Q: What surface does this antibody Fv cover on its target, an SRCR domain-containing protein from Urocitellus parryii?

Target: WVQITMCWVWGLLSSYQGVSGGAAAFSDKENRCAGRVEILHQHSWGTVCDFSWDLNDAHVVCRQMGCGEALNAVHEALFGEGSGPIWLDDLKCTGKESHVWNCPSLGWGQHHCTHKMDAGAICSGMASEFPTVLENEKF

Starting design: VH: EVQLQQSGTVLARPGASVKMSCEASGYSSLVDTVHWLKKRPGQGLEWIGTIIPFLDRTSYNQRFKGKAKLTAVTSTSTAYMELSSLTNEDSAVYYCTRDFFGNGILSKQVYWGQGTTLTVSS VL: DIQMTQTTSSLSASLGDRVTISCRASQDISGFLTWYQQKPDGTVKLLIYYASLLASGVPSRFSGSGSGTDYSLTISNLEQEDVANYFCQQDYDDPLTFGGGTKLEIK

Structure prediction before any mutation:
């Protein structure tokens, strides 16, 4: 994927002024619809804290990524610890927001977390990789 | 009722290998973390290692690398630990634990197995 | 390795008392501290995780506090069912390590 994560390339083709991408991505190169949640803000990728991280929050991320609905809100950096800023903490999404940063939170970069608390998600676009586990899990 | 059922008592000779199991019933989670612990008389609990079955990811206490091998079968909700090259020092009670957060629940849950006793003697 | 120390190995108290059980880490564990209850029959339950968060189904008379290297479990209004061994665990850094436990008895 070179679209949003390649902003320095796109900046050369368009005006640098006012180009600031909001973006979300999953950390796993093999799974486009599962992984640690990462947010691009102010030209830096950062993570989301798992405090109060729930299925509604994960739904917003999954739909924002084009990955269907969330199947699991993952805690305790199970997809690995990230680095850089922790951008969002104490998210209170209703599940209807178009972007995760539209949800109520403590505000950009405000947190009481470490990267051992990095949030992740598993989206329904992953169903073919985990059929047995998905059959046993209630939605 | 959620239960972790561990395999039965093992009697083994030095140099052998043993594979013990930890099966979850009454609940399963999409993502859980399985820990294996060793308890010898007069000693505290020792962490052997961890497996995250969903990711097929393991981590080991350095003291148990090469001694223990962790695997899991998600279709049966069963985790396994194999101990190799057994010695008297491997005689202990071994516990498995499973940690997870439920979907839509912000509370961590932890369950413990009943323990498997391993005795290594000639 | 991070050493977890519970200096009190046994504690005797009366019904209705408030007791505090201490756990100390050999280095800063940033609140990554768990409390377990082991009943006399050997069953183990999660009480507190992340130093202060109460696990589902645990009575509100249990609470956890602390930061850095020093942590406490407090039990208010002691009941007969609280007779158990209480031990702490850190999950800040590998290897995971455990306290030696504090046995609580009702006199």
């Amino acid at each position: 994927w070179v679209q949003i994560t390649m902003c320095w390339v796109w900046g050369l083709l368009s005006s640098y002024q006012g180009v600031s991408g909001g973006a979300a991505a999953f950390s796993d190169k093999e799974n486009r619809c599962a992984g640690r949640v990462e947010i691009l803000h102010q030209h830096s990728w950062g993570t989301v804290c798992d405090f109060s991280w729930d299925l509604n929050d994960a739904h917003v991320v999954c739909r924002q990524m084009g990955c269907g609905e969330a199947l699991n809100a993952v805690h305790e950096a199970l997809f690995g610890e990230g680095s850089g800023p922790i951008w969002l903490d104490d998210l209170k999404c209703t599940g209807k927001e178009s972007h995760v940063w539209n949800c109520p939170s403590l505000g950009w970069g405000q947190h009481h977390c470490t990267h051992k608390m990095d949030a992740g998600a598993i989206c329904s676009g992953m169903a073919s990789e985990f059929p047995t586990v998905l059959e046993n899990e209630k939605f | 009722e959620v239960q972790l059922q561990q395999s039965g008592t093992v009697l083994a000779r030095p140099g052998a290998s043993v594979k013990m199991s930890c099966e979850a019933s009454g609940y399963s989670s999409l993502v859980d973390t399985v820990h294996w612990l060793k308890k010898r008389p007069g000693q505290g609990l020792e962490w052997i290692g961890t497996i995250i079955p969903f990711l097929d990811r393991t981590s080991y206490n350095q003291r148990f690398k090469g001694k223990a091998k962790l695997t899991a079968v998600t279709s049966t909700s069963t985790a396994y630990m194999e101990l190799s090259s057994l010695t008297n020092e491997d005689s202990a009670v071994y516990y498995c634990t499973r940690d997870f957060f439920g979907n839509g629940i912000l509370s961590k849950q932890v369950y413990w197995g009943q323990g498997t006793t391993l005795t290594v003697s000639s | 390795d991070i050493q977890m120390t519970q200096t009190t190995s046994s504690l005797s108290a009366s019904l209705g008392d408030r007791v505090t059980i201490s756990c100390r880490a050999s280095q800063d564990i940033s609140g990554f501290l768990t409390w377990y209850q082991q009943k006399p029959d050997g069953t183990v339950k999660l009480l507190i995780y992340y130093a202060s968060l109460l696990a589902s189904g645990v009575p509100s008379r249990f609470s956890g506090s602390g930061s850095g290297t020093d942590y406490s479990l407090t039990i208010s209004n002691l009941e007969q069912e609280d007779v158990a061994n209480y031990f702490c665990q850190q999950d800040y850094d590998d290897p995971l390590t455990f306290g030696g436990g504090t046995k609580l008895e009702i006199k």

A: Mostly loops, mixing hydrophobic and charged side chains. The heavy chain covers target Leu78, Phe79 and Ile122, the light chain meets Lys116 and Met117, and both reach Glu76. Binder residues carry H: or L:, target residues have no prefix, and numbering is sequential along each chain. All structures and outcomes here are computed, not measured. Each candidate is compared with the reference, the best design so far.

Q: What happens with H:p.Leu30Met in CDR-H1 and H:p.Phe54Gln in CDR-H2?

A: Predicted binding is greatly reduced. H:Leu30 lies against Asn72, Ile122, Leu134 and Glu137, and H:Phe54 against Phe79, Ile122 and Phe130. The candidate cannot be placed reliably, though trading a ring for a polar amide plausibly suits that hydrophobic patch poorly.

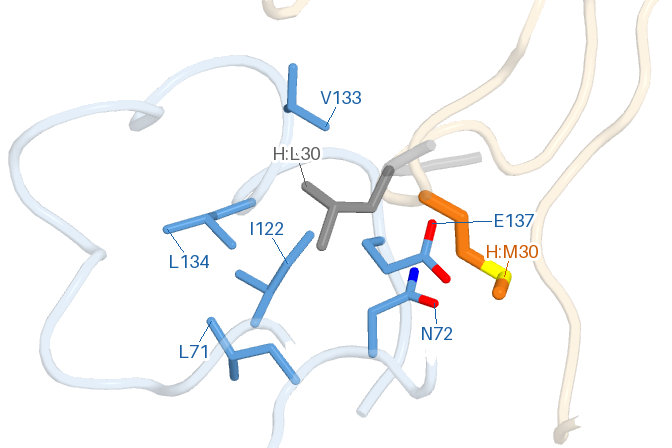
H:p.Leu30Met is overlaid on the reference pose near Asn72, Ile122 and Leu134, with the old side chain gray, the new one orange and target residues blue. The close-ups each come from a single predicted structure, whose polar contacts are dashed; the text follows the consensus of the predictions, so the two can differ.

Q: And H:p.Gly104Asp with H:p.Ile105Phe, in CDR-H3?

A: Predicted binding is greatly improved, and this becomes the reference. H:Gly104 only grazes Leu55, and H:Ile105 has no lasting partner. Now H:Asp104 touches Asp54, while H:Phe105 nestles against Asp50, Phe51 and His75, with a backbone hydrogen bond to His75. H:Asn103 also bonds to Leu55, backbone to backbone. The ring probably fills unused space, but neither substitution is isolated.

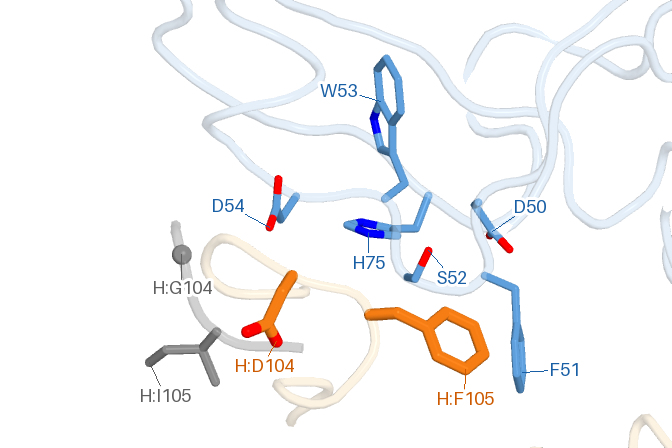
H:p.Ile105Phe and H:p.Gly104Asp appear near Asp50, Phe51, Asp54 and His75, with the old binder overlaid on the new pose.

Q: What about H:p.Arg57Ala in CDR-H2 with H:p.Phe105Tyr?

A: The pair leaves predicted binding reduced. Alanine cannot supply the hydrogen bond from H:Arg57 to the Leu78 backbone. In a shifted pose, H:Tyr105 keeps Phe51 and the His75 bond and reaches Ser52 and Trp53, but no longer rests against Asp50 or His75. Either substitution could be responsible.

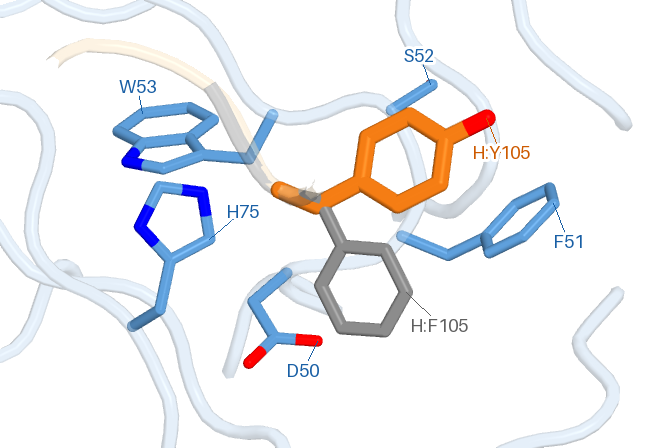
H:p.Phe105Tyr is shown with Asp50, Phe51, Ser52, Trp53 and His75.

Q: How do H:p.Leu30Ile and L:p.Phe32Leu, in CDR-L1, fare?

A: Predicted binding is improved, so both carry forward. H:Ile30 gives up leucine's contacts with Leu71 and Asn72, while L:Leu32 covers Lys116 and Met117 as the ring does. Any gain may be indirect: H:Asn103 now meets Asn72, and L:Tyr50 hydrogen-bonds to Asp50.

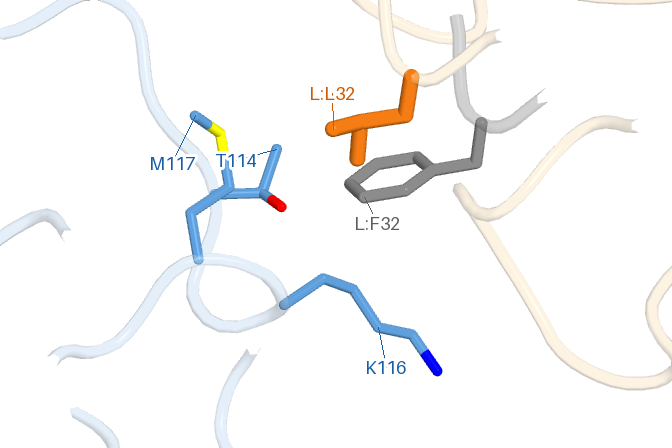
L:p.Phe32Leu is shown with Thr114, Lys116 and Met117.

Q: What comes of H:p.Leu106Tyr in CDR-H3 with L:p.Ser30Tyr in CDR-L1?

A: The reference passes to this candidate, whose predicted binding is improved. H:Leu106 has no consistent contact by this stage, whereas tyrosine brushes Phe51 and Ser52. L:Tyr30 lies against Thr114, which serine scarcely reaches. The larger rings seem to extend the covered surface.

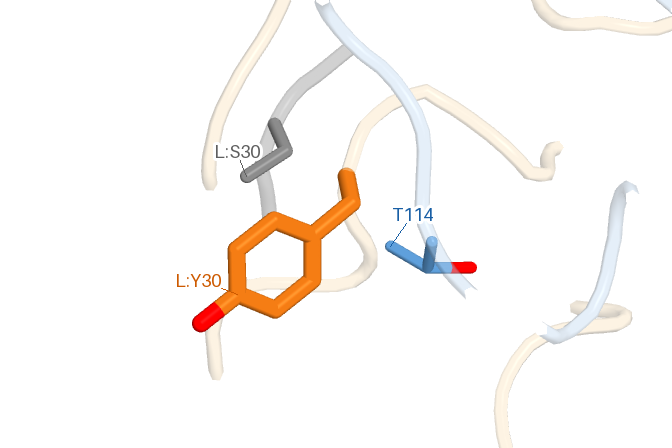
L:p.Ser30Tyr is shown beside Thr114.

Q: And H:p.Ser29Trp in CDR-H1 with H:p.Leu55Arg in CDR-H2?

A: Predicted binding is reduced. Neither residue at H:29 engages the target. H:Arg55 keeps leucine's contact with Phe79 and adds hydrogen bonds to the Leu78 and Phe79 backbone, while L:Tyr50 stops resting against Glu76. The contacts do not clearly explain the drop.

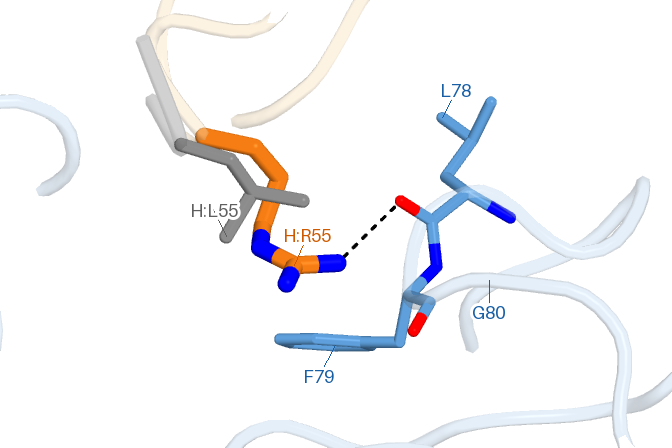
H:p.Leu55Arg is shown with Leu78, Phe79 and Gly80.

Q: What do H:p.Asp104Glu and H:p.Ser107Pro do in CDR-H3?

A: They give reduced predicted binding. Glutamate loses aspartate's contact with Asp54, and H:107 stays clear of the target either way. The pose moves, and H:Asn103 loses Leu55, Asn72 and Ala73. A longer acid or a rigid proline may disturb the loop's shape.

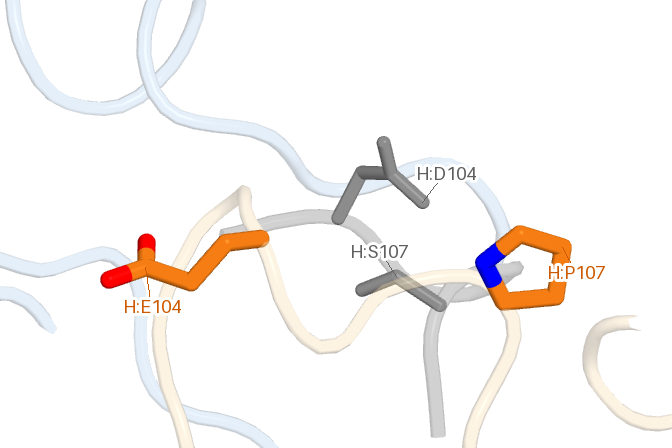
H:p.Asp104Glu and H:p.Ser107Pro appear with the old binder overlaid on the new pose and no target residue close enough to draw.

Q: In the same loop, what of H:p.Tyr106Thr with H:p.Lys108Arg?

A: Predicted binding is sharply reduced. Threonine lacks tyrosine's light contact with Phe51 and Ser52, and H:Asn103 leaves Asn72. Arginine preserves lysine's salt bridge to Glu76. The missing ring may matter, but these modest changes hardly account for so large a fall.

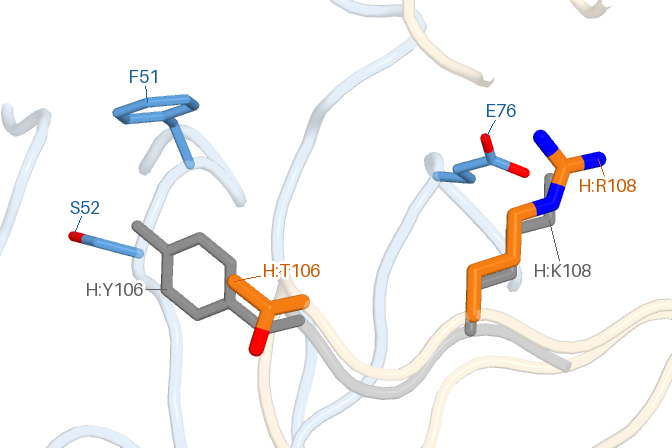
H:p.Lys108Arg and H:p.Tyr106Thr are shown with Phe51, Ser52 and Glu76.

Q: How about H:p.Tyr27Ile in CDR-H1 with H:p.Phe105Thr?

A: Predicted binding is essentially unchanged, so the reference stays. H:27 has no regular partner before or after. Threonine gives up all the contacts of H:Phe105, which here also include Ser52, Trp53 and Met117. The binder resettles, with H:Ser29 bonding to Asn72, H:Ile30 meeting Ile122 and H:Tyr106 meeting Asp54, which may compensate.

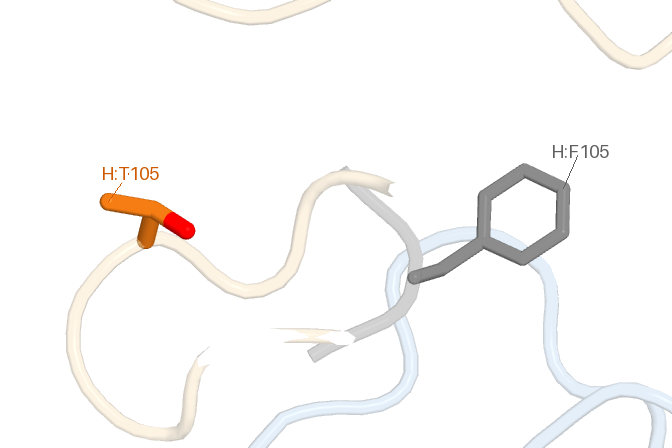
H:p.Phe105Thr appears with the old binder overlaid on the new pose and no target residue within drawing range.

Q: And H:p.Phe105Val with H:p.Ser107Leu?

A: Here predicted binding is reduced. Valine also forfeits the ring's contacts, and H:Leu107, like serine, finds no partner. As the pose shifts, the light chain picks up Asp50 and Phe51, but H:Asn103 loses Asn72 and H:Asp104 loses Asp54. This rearrangement apparently compensates less well.

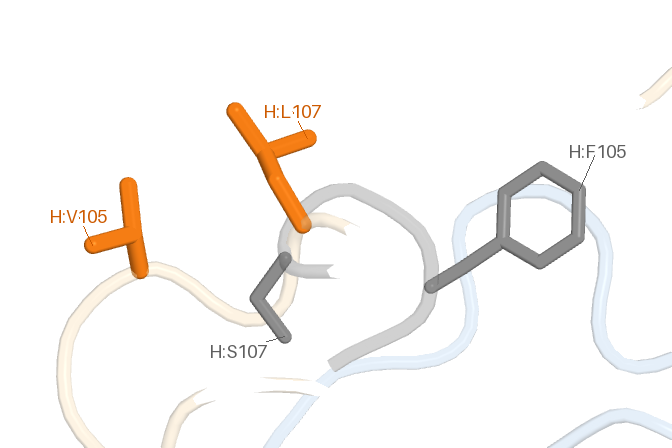
H:p.Phe105Val and H:p.Ser107Leu appear with the old binder overlaid on the new pose and no target residue near enough to show.

Q: What follows from H:p.Arg57Ser with L:p.Tyr50Ile in CDR-L2?

A: Predicted binding is greatly reduced. H:Arg57 hydrogen-bonds to the Phe79 backbone, while L:Tyr50 bonds to Asp50 and Glu76 and lies against Glu76 and Met117. Neither replacement holds a contact, and the pose changes. Serine is probably too short, and isoleucine has no hydroxyl to offer the acids.

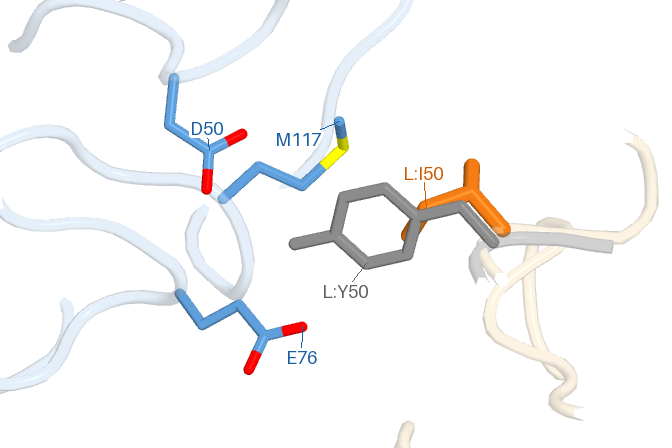
L:p.Tyr50Ile is shown with Asp50, Glu76 and Met117.

Q: What about H:p.Phe101Tyr and H:p.Phe105Lys, both in CDR-H3?

A: Predicted binding is much reduced. H:Tyr101 gains a hydrogen bond to Glu76 but loses phenylalanine's contact with His75. H:Lys105 forms a salt bridge with Asp50 and keeps Phe51 and His75, yet loses Ser52, Trp53 and Met117. L:Tyr50 also drops its Asp50 bond. The new polar pairings may not repay the cost of shedding water.

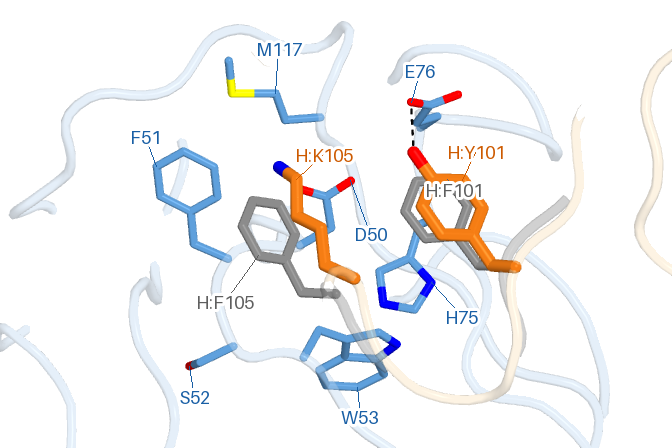
H:p.Phe105Lys and H:p.Phe101Tyr are shown with Asp50, Phe51, His75 and Glu76.

Q: And L:p.Ser56Asn in CDR-L2 with L:p.Asp91Ala in CDR-L3?

A: They leave predicted binding about the same and are not kept. L:56 stays off the target, and both residues at L:91 merely skim Lys116, consistent with these positions contributing little.

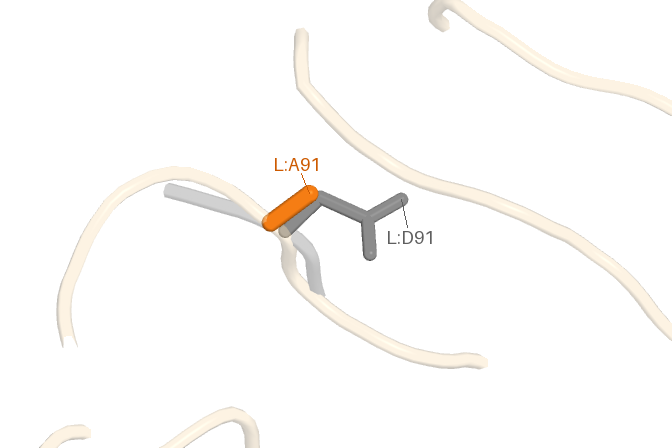
L:p.Asp91Ala is shown with no target residue close enough to draw.

Q: How does H:p.Val31Arg in CDR-H1 do with H:p.Leu55Ile?

A: Predicted binding is heavily reduced. H:Val31 sits lightly against Asn72, Val74, Leu78 and Ile122, and H:Leu55 against Phe79. No dependable pose emerges for the candidate. A long, charged arginine may fit those mostly nonpolar surroundings badly, though isoleucine's different branching could also matter.

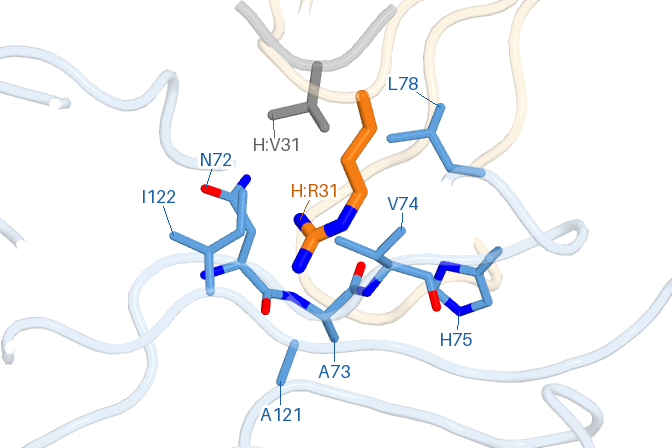
H:p.Val31Arg is overlaid on the reference pose near Asn72, Val74, Leu78 and Ile122.

Q: What of H:p.Gly102Tyr with H:p.Phe105Trp, in CDR-H3?

A: Predicted binding is effectively unchanged, and the reference stands. Neither residue at H:102 holds a target contact. Tryptophan reproduces phenylalanine's contacts and backbone bonds except for Met117, so the site seems to accept a larger ring without evident benefit.

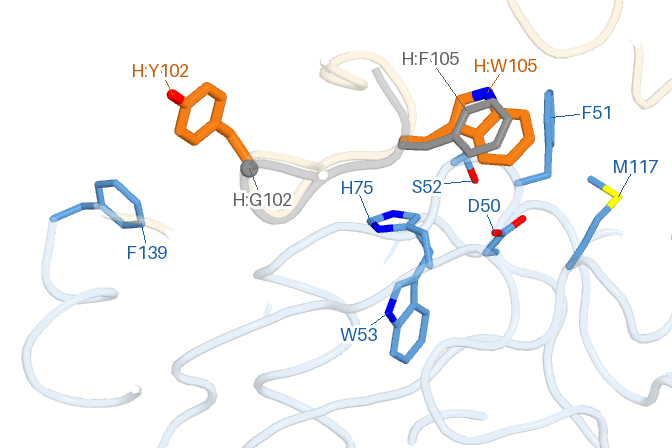
H:p.Phe105Trp and H:p.Gly102Tyr are shown with Asp50, Phe51, Ser52, Trp53 and His75.

Q: And H:p.Tyr106Phe with L:p.Tyr92Gly in CDR-L3?

A: Predicted binding is improved, making this the reference. H:Phe106 settles against Phe51 and Ser52, which tyrosine only brushes. L:Gly92 loses the backbone hydrogen bond to Lys116 and just grazes it, and L:Tyr50 lets go of Glu76. Closer packing without the hydroxyl may outweigh those losses, though glycine could contribute too.

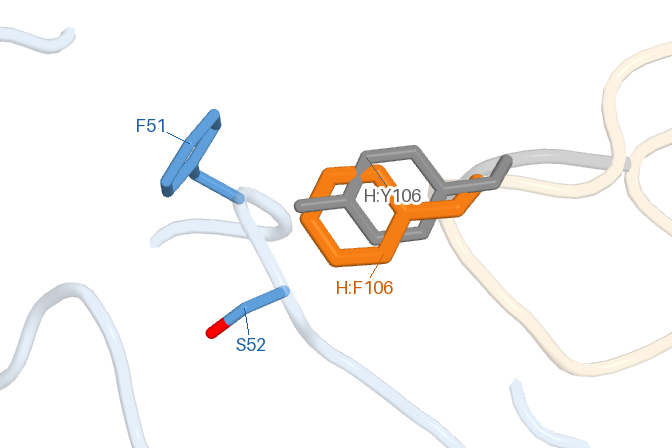
H:p.Tyr106Phe is shown with Phe51 and Ser52.

Q: What happens with H:p.Phe105Ser and L:p.Tyr50His?

A: Predicted binding is greatly reduced. Serine trades the ring's contacts around Phe51 and His75 for Asp54. L:His50 keeps Met117 and bonds to Glu76, but loses tyrosine's contact with Phe51. H:Arg57 and H:Asn103 also lose their bonds to Leu78 and Leu55. Removing both rings from Phe51 may loosen the wider interface.

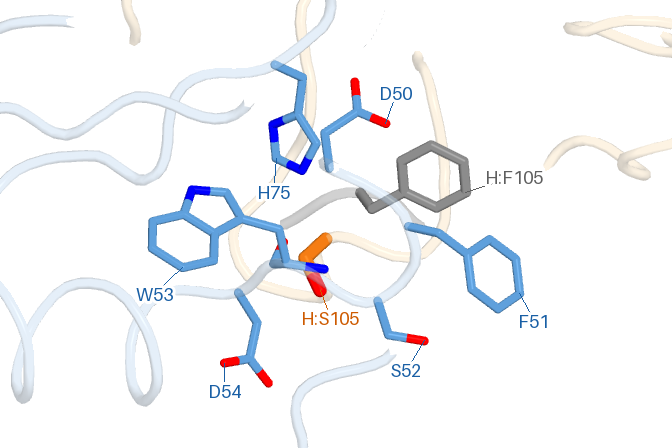
H:p.Phe105Ser is shown with Asp50, Phe51, Asp54 and His75.

Q: Which design is best overall?

A: The one combining H:p.Leu30Ile, H:p.Gly104Asp, H:p.Ile105Phe, H:p.Leu106Phe, L:p.Ser30Tyr, L:p.Phe32Leu and L:p.Tyr92Gly. Its predicted binding is greatly improved over the start, with a confidently modelled interface.

Final design: VH: EVQLQQSGTVLARPGASVKMSCEASGYSSIVDTVHWLKKRPGQGLEWIGTIIPFLDRTSYNQRFKGKAKLTAVTSTSTAYMELSSLTNEDSAVYYCTRDFFGNDFFSKQVYWGQGTTLTVSS VL: DIQMTQTTSSLSASLGDRVTISCRASQDIYGLLTWYQQKPDGTVKLLIYYASLLASGVPSRFSGSGSGTDYSLTISNLEQEDVANYFCQQDGDDPLTFGGGTKLEIK

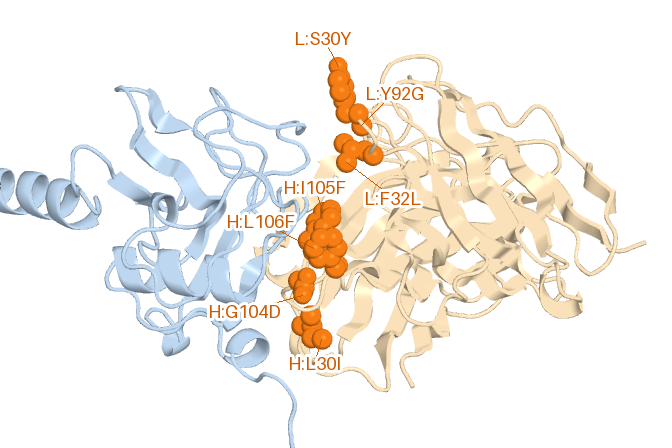
The whole final complex shows the target in pale blue, the binder in pale orange and side chains that differ from the start as orange spheres.

Q: So what does this target want from a binder?

A: Since substitutions come in pairs, individual preferences are inferences. The predictions favor aromatic rings around Phe51, Ser52 and His75, supplied by H:Phe105, H:Phe106, H:Phe101 and L:Tyr50. Tryptophan is tolerated at H:105, as is threonine in one rearranged pose.

They also favor nonpolar H:Val31, H:Ile52, H:Phe54 and H:Leu55 over the patch around Leu78, Phe79 and Ile122, with H:Arg57 bonding to its backbone. H:Asn103 supplies hydrogen bonds around Leu55, Asn72 and Ala73, and H:Asp104 accompanies it despite the like charge of Asp54. H:Lys108 pairs with Glu76 and L:Asp94 with Lys116, while L:Tyr30 and L:Leu32 cover Thr114, Lys116 and Met117.

The predictions disfavor candidates that put polar or charged side chains on the hydrophobic patch, shorten H:Arg57, replace L:Tyr50, alter H:Ser107 or remove the ring at H:106. An added hydrogen bond or salt bridge is no assurance of better predicted binding, especially when packing is lost to make it.